Our target is the phage XkdN-like protein.

Target sequence: MQEAFYKENAKAFRERECSIAPRFQRDGKEMLWKIRAISQAENAEIWKKSGEDPKRYESMVLAASVVFPDLKGADLQDSYGVMGAENLLEKMLTAGEFASLQEAVEAVNQ

Starting minibinder sequence: MSKEVREIFEILYELVKNGKLTEESAEELLEQLMEEGPEEFFKVLSELSRKAKDNPKISSILSRIQFKNWRRIFRYLRRRRR

Backbone model:
Amino acid sequence: MQEAFYKENAKAFRERECSIAPRFQRDGKEMLWKIRAISQAENAEIWKKSGEDPKRYESMVLAASVVFPDLKGADLQDSYGVMGAENLLEKMLTAGEFASLQEAVEAVNQ
Amino acid sequence: MSKEVREIFEILYELVKNGKLTEESAEELLEQLMEEGPEEFFKVLSELSRKAKDNPKISSILSRIQFKNWRRIFRYLRRRRR
């Protein structure tokens, strides 16, 4: 039935809570990350804003996909001495943690 | 840029300029570039996207192809980090 495709009848985009970087803890418990799917409109805009550079695009799409922690938070960015959510990810995560985030983002967009 | 990559780029660029690029023709030619490597694929896709910025139809085609293939570049970049 065509009405199943109306926005109000569709399920929201997928969100997942994932273990990305266990070293971020509160009270000895790992803080999970919340990751969301992005729309094709968001993807196209990120691709354009990246200057169509695959490495810049990667960091920007990962940053846009993170619901929690709030990578746009000024206090968080200042604590790492950076401006920009994509730059924050590159500074705050180990290479392995960054790869884990890539995998989670790939999965949530399937 | 290898001779093969340049030849494929010239074909794609001409299709973009003439407004004749289709998703099928773009996918076929860009897949040949993927055999050269994900970086070559995305370099050409990047350049075509910039050249097509004033053509919404072609820009939409290129954006959809980018999304269909972004997982390949993610995997490539991830392997280089490990």
């Amino acid at each position: 039935m065509q009405e199943a495709f109306y926005k109000e009848n569709a399920k929201a985009f997928r969100e997942r809570e994932c273990s990305i970087a266990p070293r971020f803890q509160r009270d000895g418990k790992e803080m999970l990350w919340k990751i969301r799917a992005i729309s094709q409109a968001e993807n196209a805009e990120i691709w354009k804003k990246s200057g169509e550079d695959p490495k810049r695009y990667e960091s920007m799409v990962l940053a846009a996909s993170v619901v929690f922690p709030d990578l746009k938070g000024a206090d968080l960015q200042d604590s790492y001495g950076v401006m920009g959510a994509e730059n924050l990810l590159e500074k705050m995560l180990t290479a392995g943690e960054f790869a884990s985030l890539q995998e989670a983002v790939e999965a949530v967009n399937q | 840029m290898s001779k093969e990559v340049r030849e494929i780029f010239e074909i794609l660029y001409e299709l973009v300029k003439n407004g004749k690029l289709t998703e099928e023709s773009a996918e076929e030619l860009l897949e040949q570039l993927m055999e050269e490597g994900p970086e070559e694929f995305f370099k050409v896709l990047s350049e075509l996207s910039r050249k097509a910025k004033d053509n919404p139809k072609i820009s939409s085609i290129l954006s959809r192809i980018q999304f269909k293939n972004w997982r390949r570049i993610f995997r490539y970049l991830r392997r280089r980090r490990r």

Nothing here has been measured in the laboratory: every structure and every effect on binding is a computational prediction.

We begin with F42R, in the binder's third helix. The starting design, our reference, cannot be placed reliably on the target, so F42 has no partner we can name. Where F42R is made, the binder's predicted affinity slips. The mutant's placement is just as uncertain. Trading an aromatic ring for a charge may cost hydrophobic packing, but no contacts confirm that.

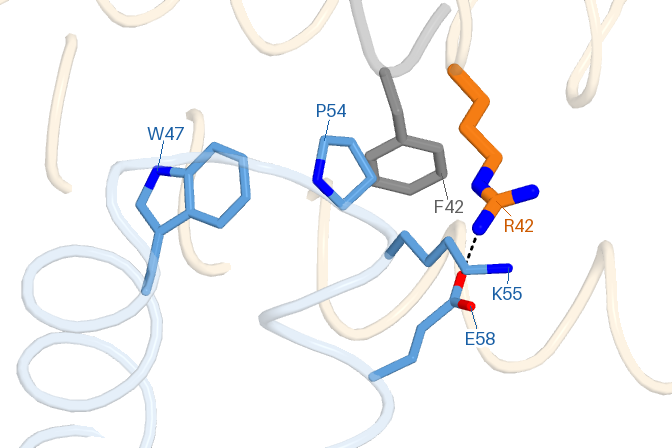
F42R near target W47, P54, K55 and E58, with the old side chain gray, the new one orange and target residues blue, as in all the close-ups. Only one of the repeated predictions is pictured each time, with dashes for its possible hydrogen bonds; the text counts only contacts that most of the models share.

Next comes L62F+W70F+F74L. Binder L62 and W70 lie in the fourth helix and F74 in the loop after it, all without known target contacts. In silico, this mutant's affinity declines relative to the reference. All three positions stay hydrophobic while changing size, and this reshuffling yields no dependable binding mode. We cannot tell which substitution is responsible.

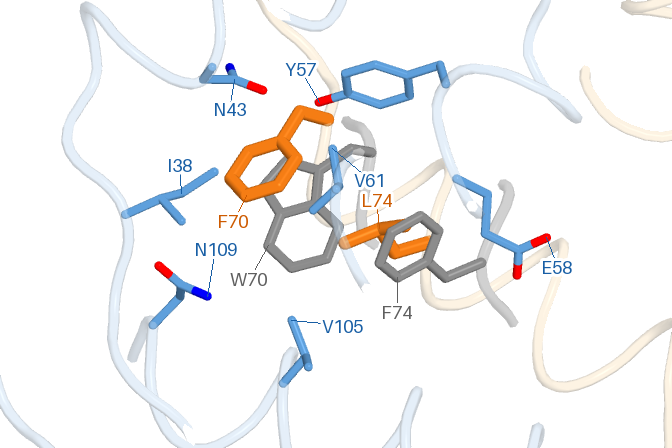
W70F and F74L, shown with target residues including Y57, E58, V61 and V105.

Now we examine I73R, which replaces a branched hydrophobic residue of the fourth helix, its partners unknown, with a long, positive one. Predicted binding is diminished by it. Arginine can pair with an acidic side chain, but in this background no trustworthy pose emerges to supply one.

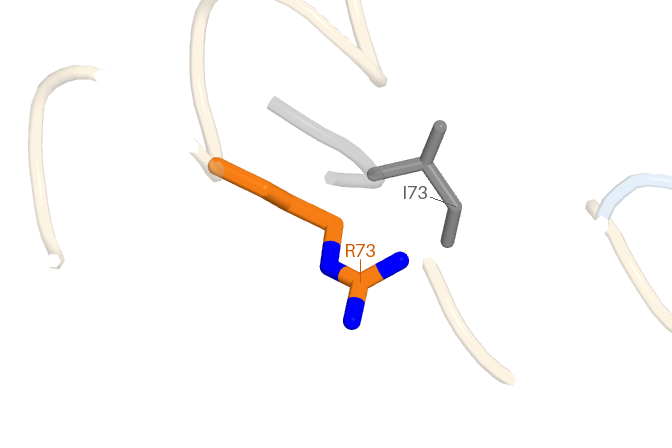
I73R, with the old binder laid onto the new pose and no target residue near enough to be drawn.

I73S changes the same unplaced isoleucine to a small, polar serine. With it, the modelled affinity drops, and the complex remains ill defined. Both a long and a short polar replacement have now lost ground, so perhaps the starting design benefits from the isoleucine's hydrophobic bulk.

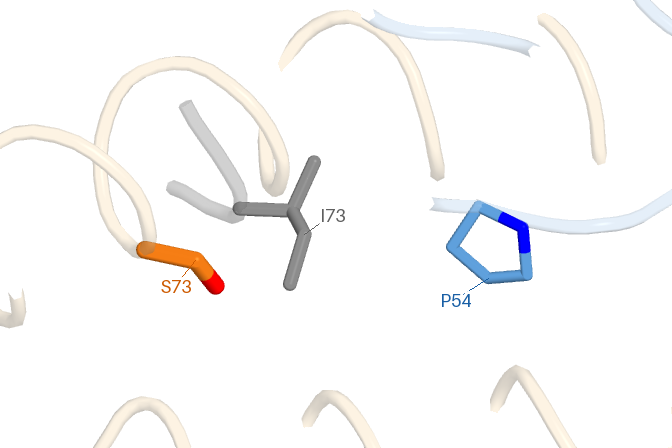
I73S beside target P54.

Take S59T+W70F+F74L, which pairs two substitutions we have seen with an extra methyl group at position 59, in the fourth helix. None of the old residues has an established contact. The computed affinity falls below that of the reference, and again the binder finds no definite seat. Both mutants carrying W70F+F74L have fared worse, though neither separates the two.

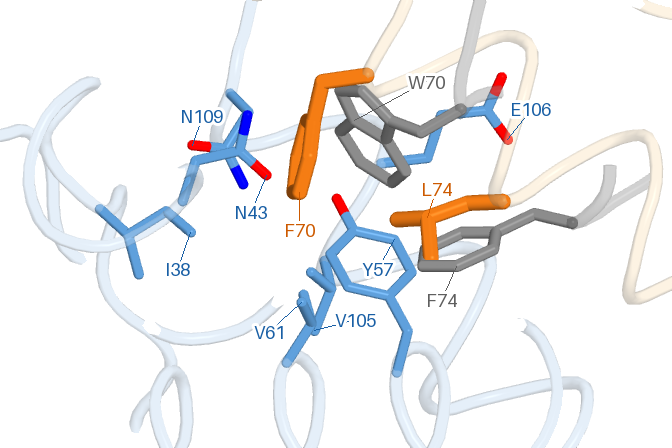
W70F and F74L among target residues including Y57, V61, V105, E106 and N109.

Consider R64L+Q66R+F67L, three close neighbors in the fourth helix, none with an assignable target partner. Binding is predicted to be weakened by this set. It moves a positive charge two positions along and replaces a ring with a leucine, reshaping that stretch of surface. With the docking still unresolved, the cause stays open.

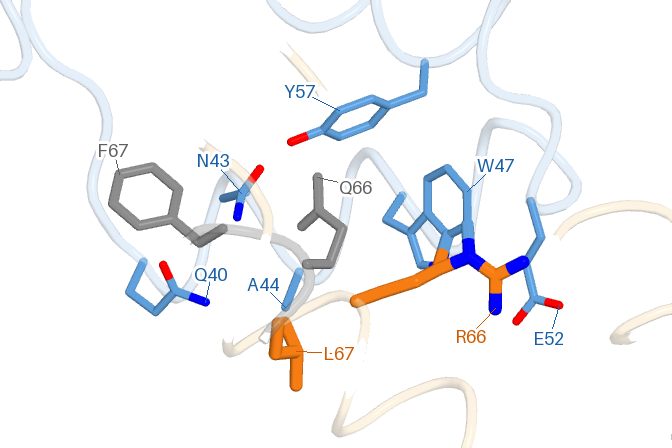
Q66R and F67L, with target residues including Q40, N43, W47 and Y57.

In F42R+K53S, the arginine at 42 returns, and binder K53, in the loop between the third and fourth helices, becomes serine. Neither old residue has a known contact. Where the pair is introduced, expected affinity slips. Removing the lysine offsets the added charge, yet the pose stays uncertain, which suggests that net charge alone is not the trouble with F42R.

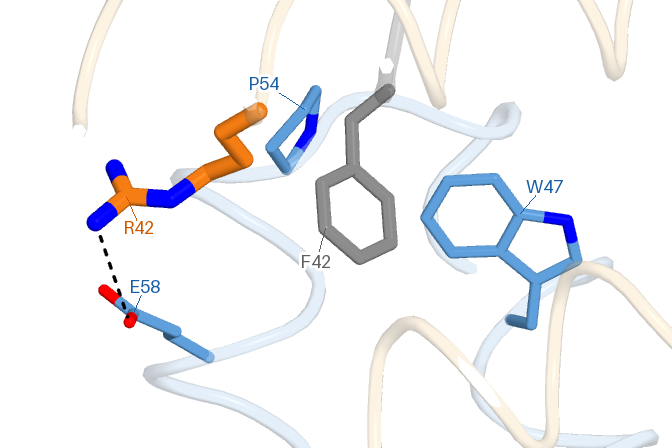
F42R with target W47, P54 and E58.

Q66Y+R82I puts an aromatic ring in the fourth helix and a hydrophobic residue at the binder's C-terminus. What Q66 and R82 touch in the reference is unknown. In silico, affinity declines. Both substitutions offer more nonpolar surface, but no convincing interface forms around it, and we cannot apportion the loss.

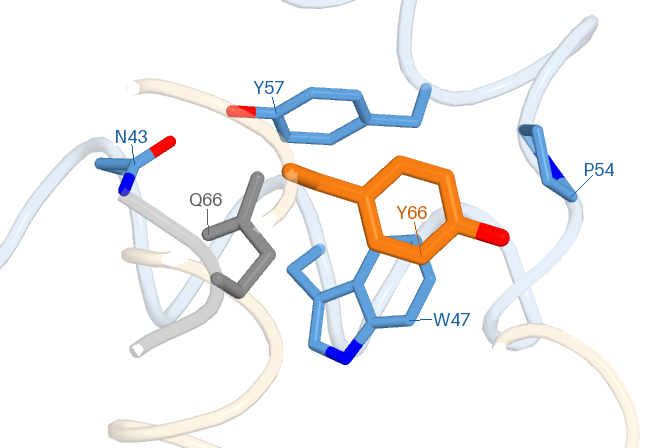
Q66Y with target N43, W47, P54 and Y57.

We turn to L45A+F74E+R78N, which alters a leucine in the third helix and two residues of the C-terminal loop, all lacking defined partners. Modelled binding is reduced, and the binder's position remains in doubt. Two large hydrophobic side chains disappear together, which could cost packing within the binder or against the target.

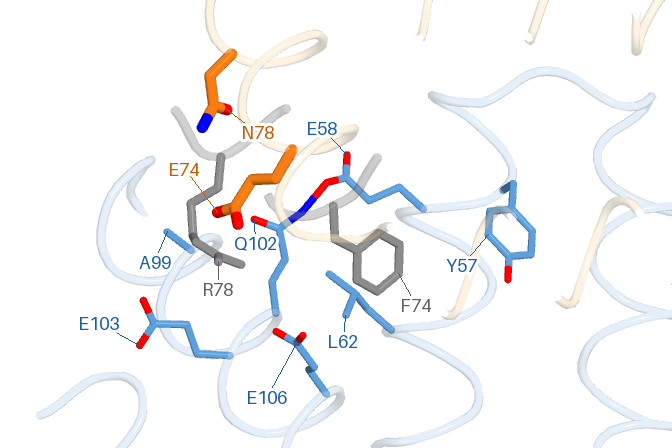
F74E and R78N, with target residues including E58, L62, Q102 and E106.

F42R+R71M combines the arginine at 42 with the removal of one from the fourth helix. Neither F42 nor R71 has a contact we can rely on. With both substitutions, predicted affinity goes down, and no clear pose appears. Every mutant containing F42R has lost ground, consistent with a preference for phenylalanine there.

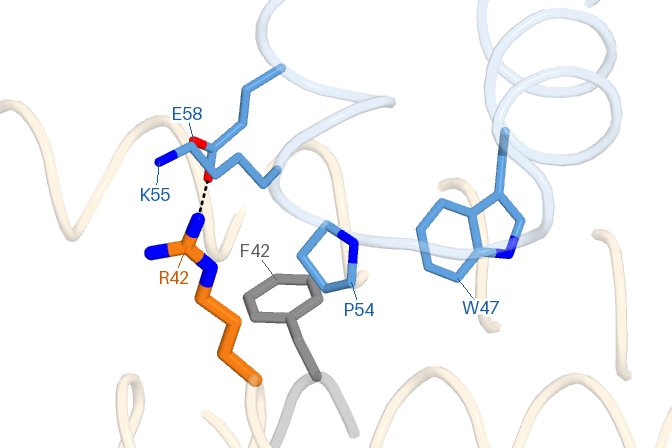
F42R alongside target W47, P54, K55 and E58.

S46R+I73R+L77D places charges in the third helix, the fourth helix and the C-terminal loop, again at positions with no identifiable partners. Its computed affinity is lower than the reference's. The added charges bring no well-defined complex, so contacts cannot explain the decline. Our reference is still the starting design.

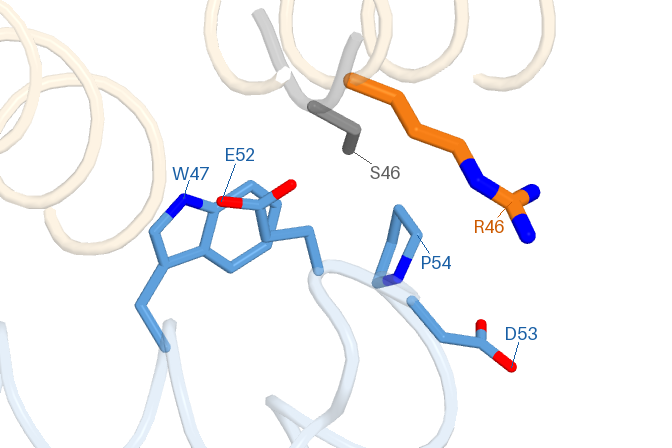
S46R with target W47, E52, D53 and P54.

Now we examine Q32E+S60D+W70F, which adds acidic residues to the second and fourth helices and shrinks the aromatic ring at 70. None of the old residues has a known target contact. Predicted binding is greatly enhanced, and this mutant becomes the reference.

The binder now has a credible pose. Its F70 rests against target E106 and N109, while E32 and D60 make no persistent contact. The smaller ring may let the fourth helix settle, and the acids may temper the binder's many positive charges. But W70F also appeared in two unsuccessful mutants, both with F74L, so the credit belongs to the combination.

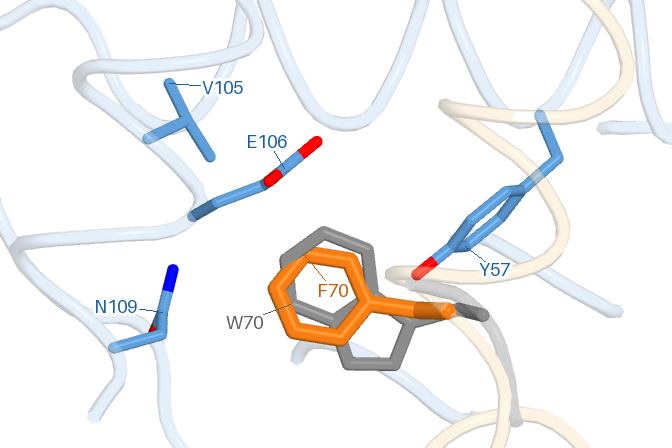
W70F with target Y57, V105, E106 and N109.

Next is F67L+R81H. In the new reference, binder F67 lies against target I38 and N43. Binder R81, in the C-terminal loop, forms a salt bridge with target E58 and touches F98. Where these substitutions are made, predicted affinity falls sharply.

The reliable pose is lost altogether. Leucine lacks phenylalanine's broad face, and histidine is shorter than arginine and mostly uncharged, so a hydrophobic contact and an ion pair probably suffer together. Either could account for the loss.

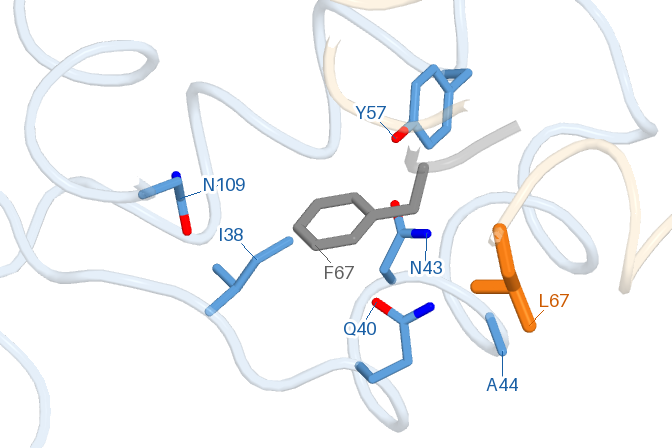
F67L with target residues including I38, N43, Y57 and N109.

S63N changes a single residue in the fourth helix, where the serine hydrogen-bonds to target Q40 and sits against A44. In silico, this mutant's affinity declines steeply relative to the reference.

The asparagine keeps both contacts, so they do not explain the drop. Elsewhere, however, binder F70 loses touch with target E106. One plausible reading is that position 63 has little spare room, and the larger amide nudges the helix out of place. Preserving a hydrogen bond does not guarantee preserving the fit.

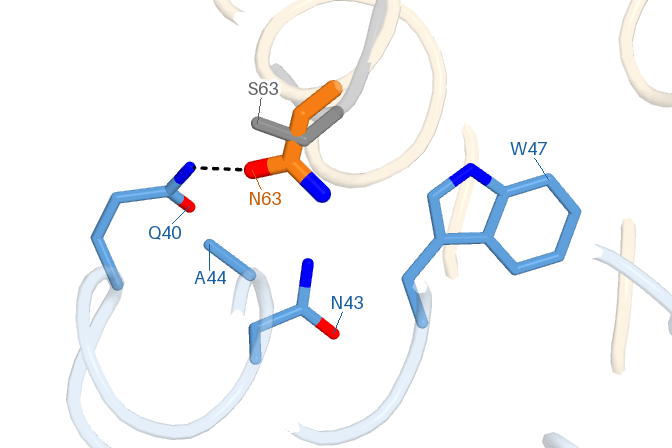
S63N with target Q40, N43, A44 and W47.

Consider Q66M. The binder's glutamine, one turn further along, hydrogen-bonds to target N43 and Y57 and lies against W47 and Y57. Modelled binding is strengthened by this substitution, and we carry it forward into the reference.

Methionine gives up the hydrogen bonds but nestles among target W47, P54 and Y57. A flexible, nonpolar chain probably suits those rings better than an amide does. The earlier arginine and tyrosine came with other substitutions in a poorly docked background, so they are weak comparisons. The surroundings adjust too: binder D60 gains a hydrogen bond to target Q40, and binder S63 gains a backbone hydrogen bond to N43 and contact with W47. Meanwhile, binder F70 leaves target N109, and F74 leaves V61 and L62.

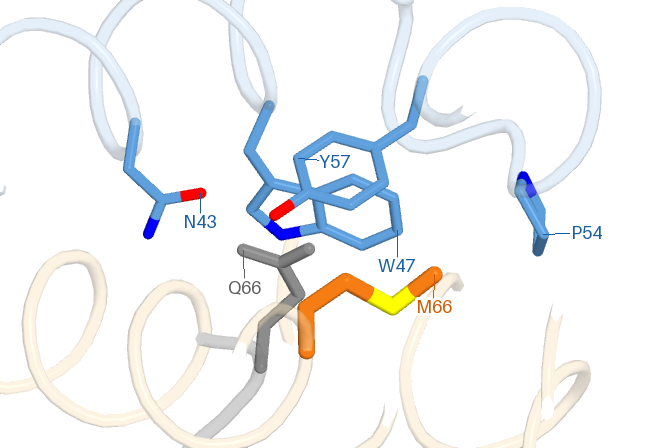
Q66M with target N43, W47, P54 and Y57.

Now comes R71M on its own. Binder R71, in the fourth helix, lies along target E106 and forms a salt bridge with it. With methionine there, the expected affinity plunges.

The new side chain touches target Q102, E103 and E106, but cannot form an ion pair. Leaving these glutamates without a positive partner is the likely cost. The third helix also loses contacts: S46 no longer bonds to the backbone of target E52, and S49 parts from W47. New hydrogen bonds from binder S59 to target E52 and from R78 to Q102, and contact between binder L62 and target W47, evidently do not compensate. The methionine that suits an aromatic patch seems a poor match for an acidic one.

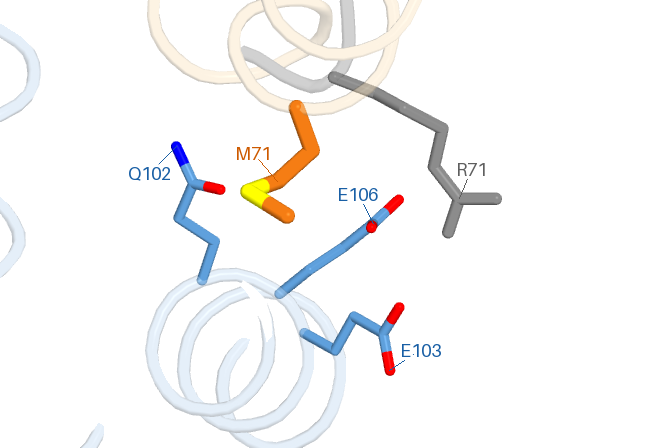
R71M with target Q102, E103 and E106.

In S59T+I73R, both positions lie in the fourth helix. Binder S59 has no lasting target contact, while I73 rests against target P54 and Y57. In silico, affinity improves over the reference, and both substitutions are kept.

T59 only grazes target A44 and W47. R73 retains the contact with P54, reaches K55 and forms a salt bridge with E58. Binder S46 now also meets target P54, S63 meets N43 and F67 meets V61, while the D60–Q40, F67–I38 and F70–V61 contacts recede. The salt bridge is an appealing explanation, although the two substitutions are not separated in this background. Recall that I73R alone hurt the starting design: the arginine may pay off only once the binder is seated with E58 within reach.

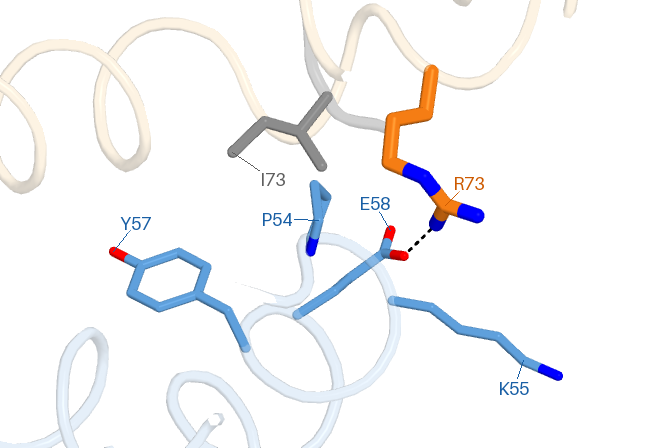
I73R with target P54, K55, Y57 and E58.

That mutant is the best design overall. It carries Q32E+S59T+S60D+Q66M+W70F+I73R, has a confidently modelled interface, and is predicted to bind far better than the start.

Final sequence: MSKEVREIFEILYELVKNGKLTEESAEELLEELMEEGPEEFFKVLSELSRKAKDNPKITDILSRIMFKNFRRRFRYLRRRRR

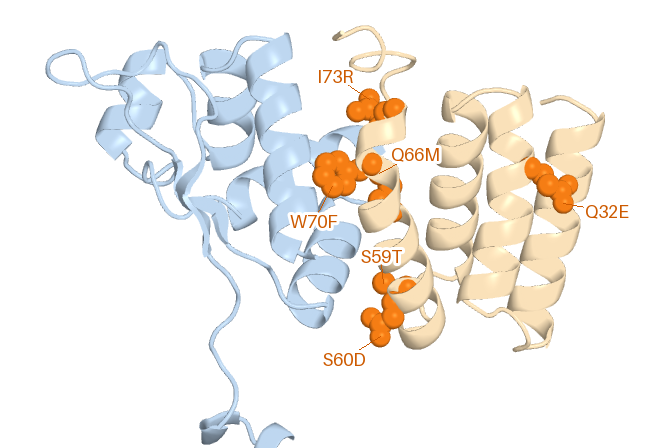
The whole final complex, with the target pale blue, the binder pale orange and the side chains that differ from the start as orange spheres.

So what does this target want? The predictions favor a helix, here the binder's fourth, with a nonpolar middle and charged support. They favor methionine at binder position 66, against target W47, P54 and Y57. Beside it, the best design has F67 against target N43, V61 and N109, and F70 against E58, L62 and Q102, with F74 also meeting Q102, though none of these rings was tested alone.

At the acidic sites, the predictions favor arginine: binder R71 for target E106 and, less certainly, R73 for E58. Position 63 appears to need a small polar residue, with serine bonding to target Q40 and N43 while the backbone of D60 also bonds to Q40. The third helix adds F42 against target P54, and hydrogen bonds from S46 to the E52 backbone, S49 to W47 and R50 to the G51 backbone.

The predictions argue against enlarging S63 to asparagine, neutralizing R71, giving up F67 and R81 together and, on the weaker evidence of the starting design, putting arginine at 42. They favor matching each side chain to its local patch, and adding a charge where the pose already holds a partner within reach.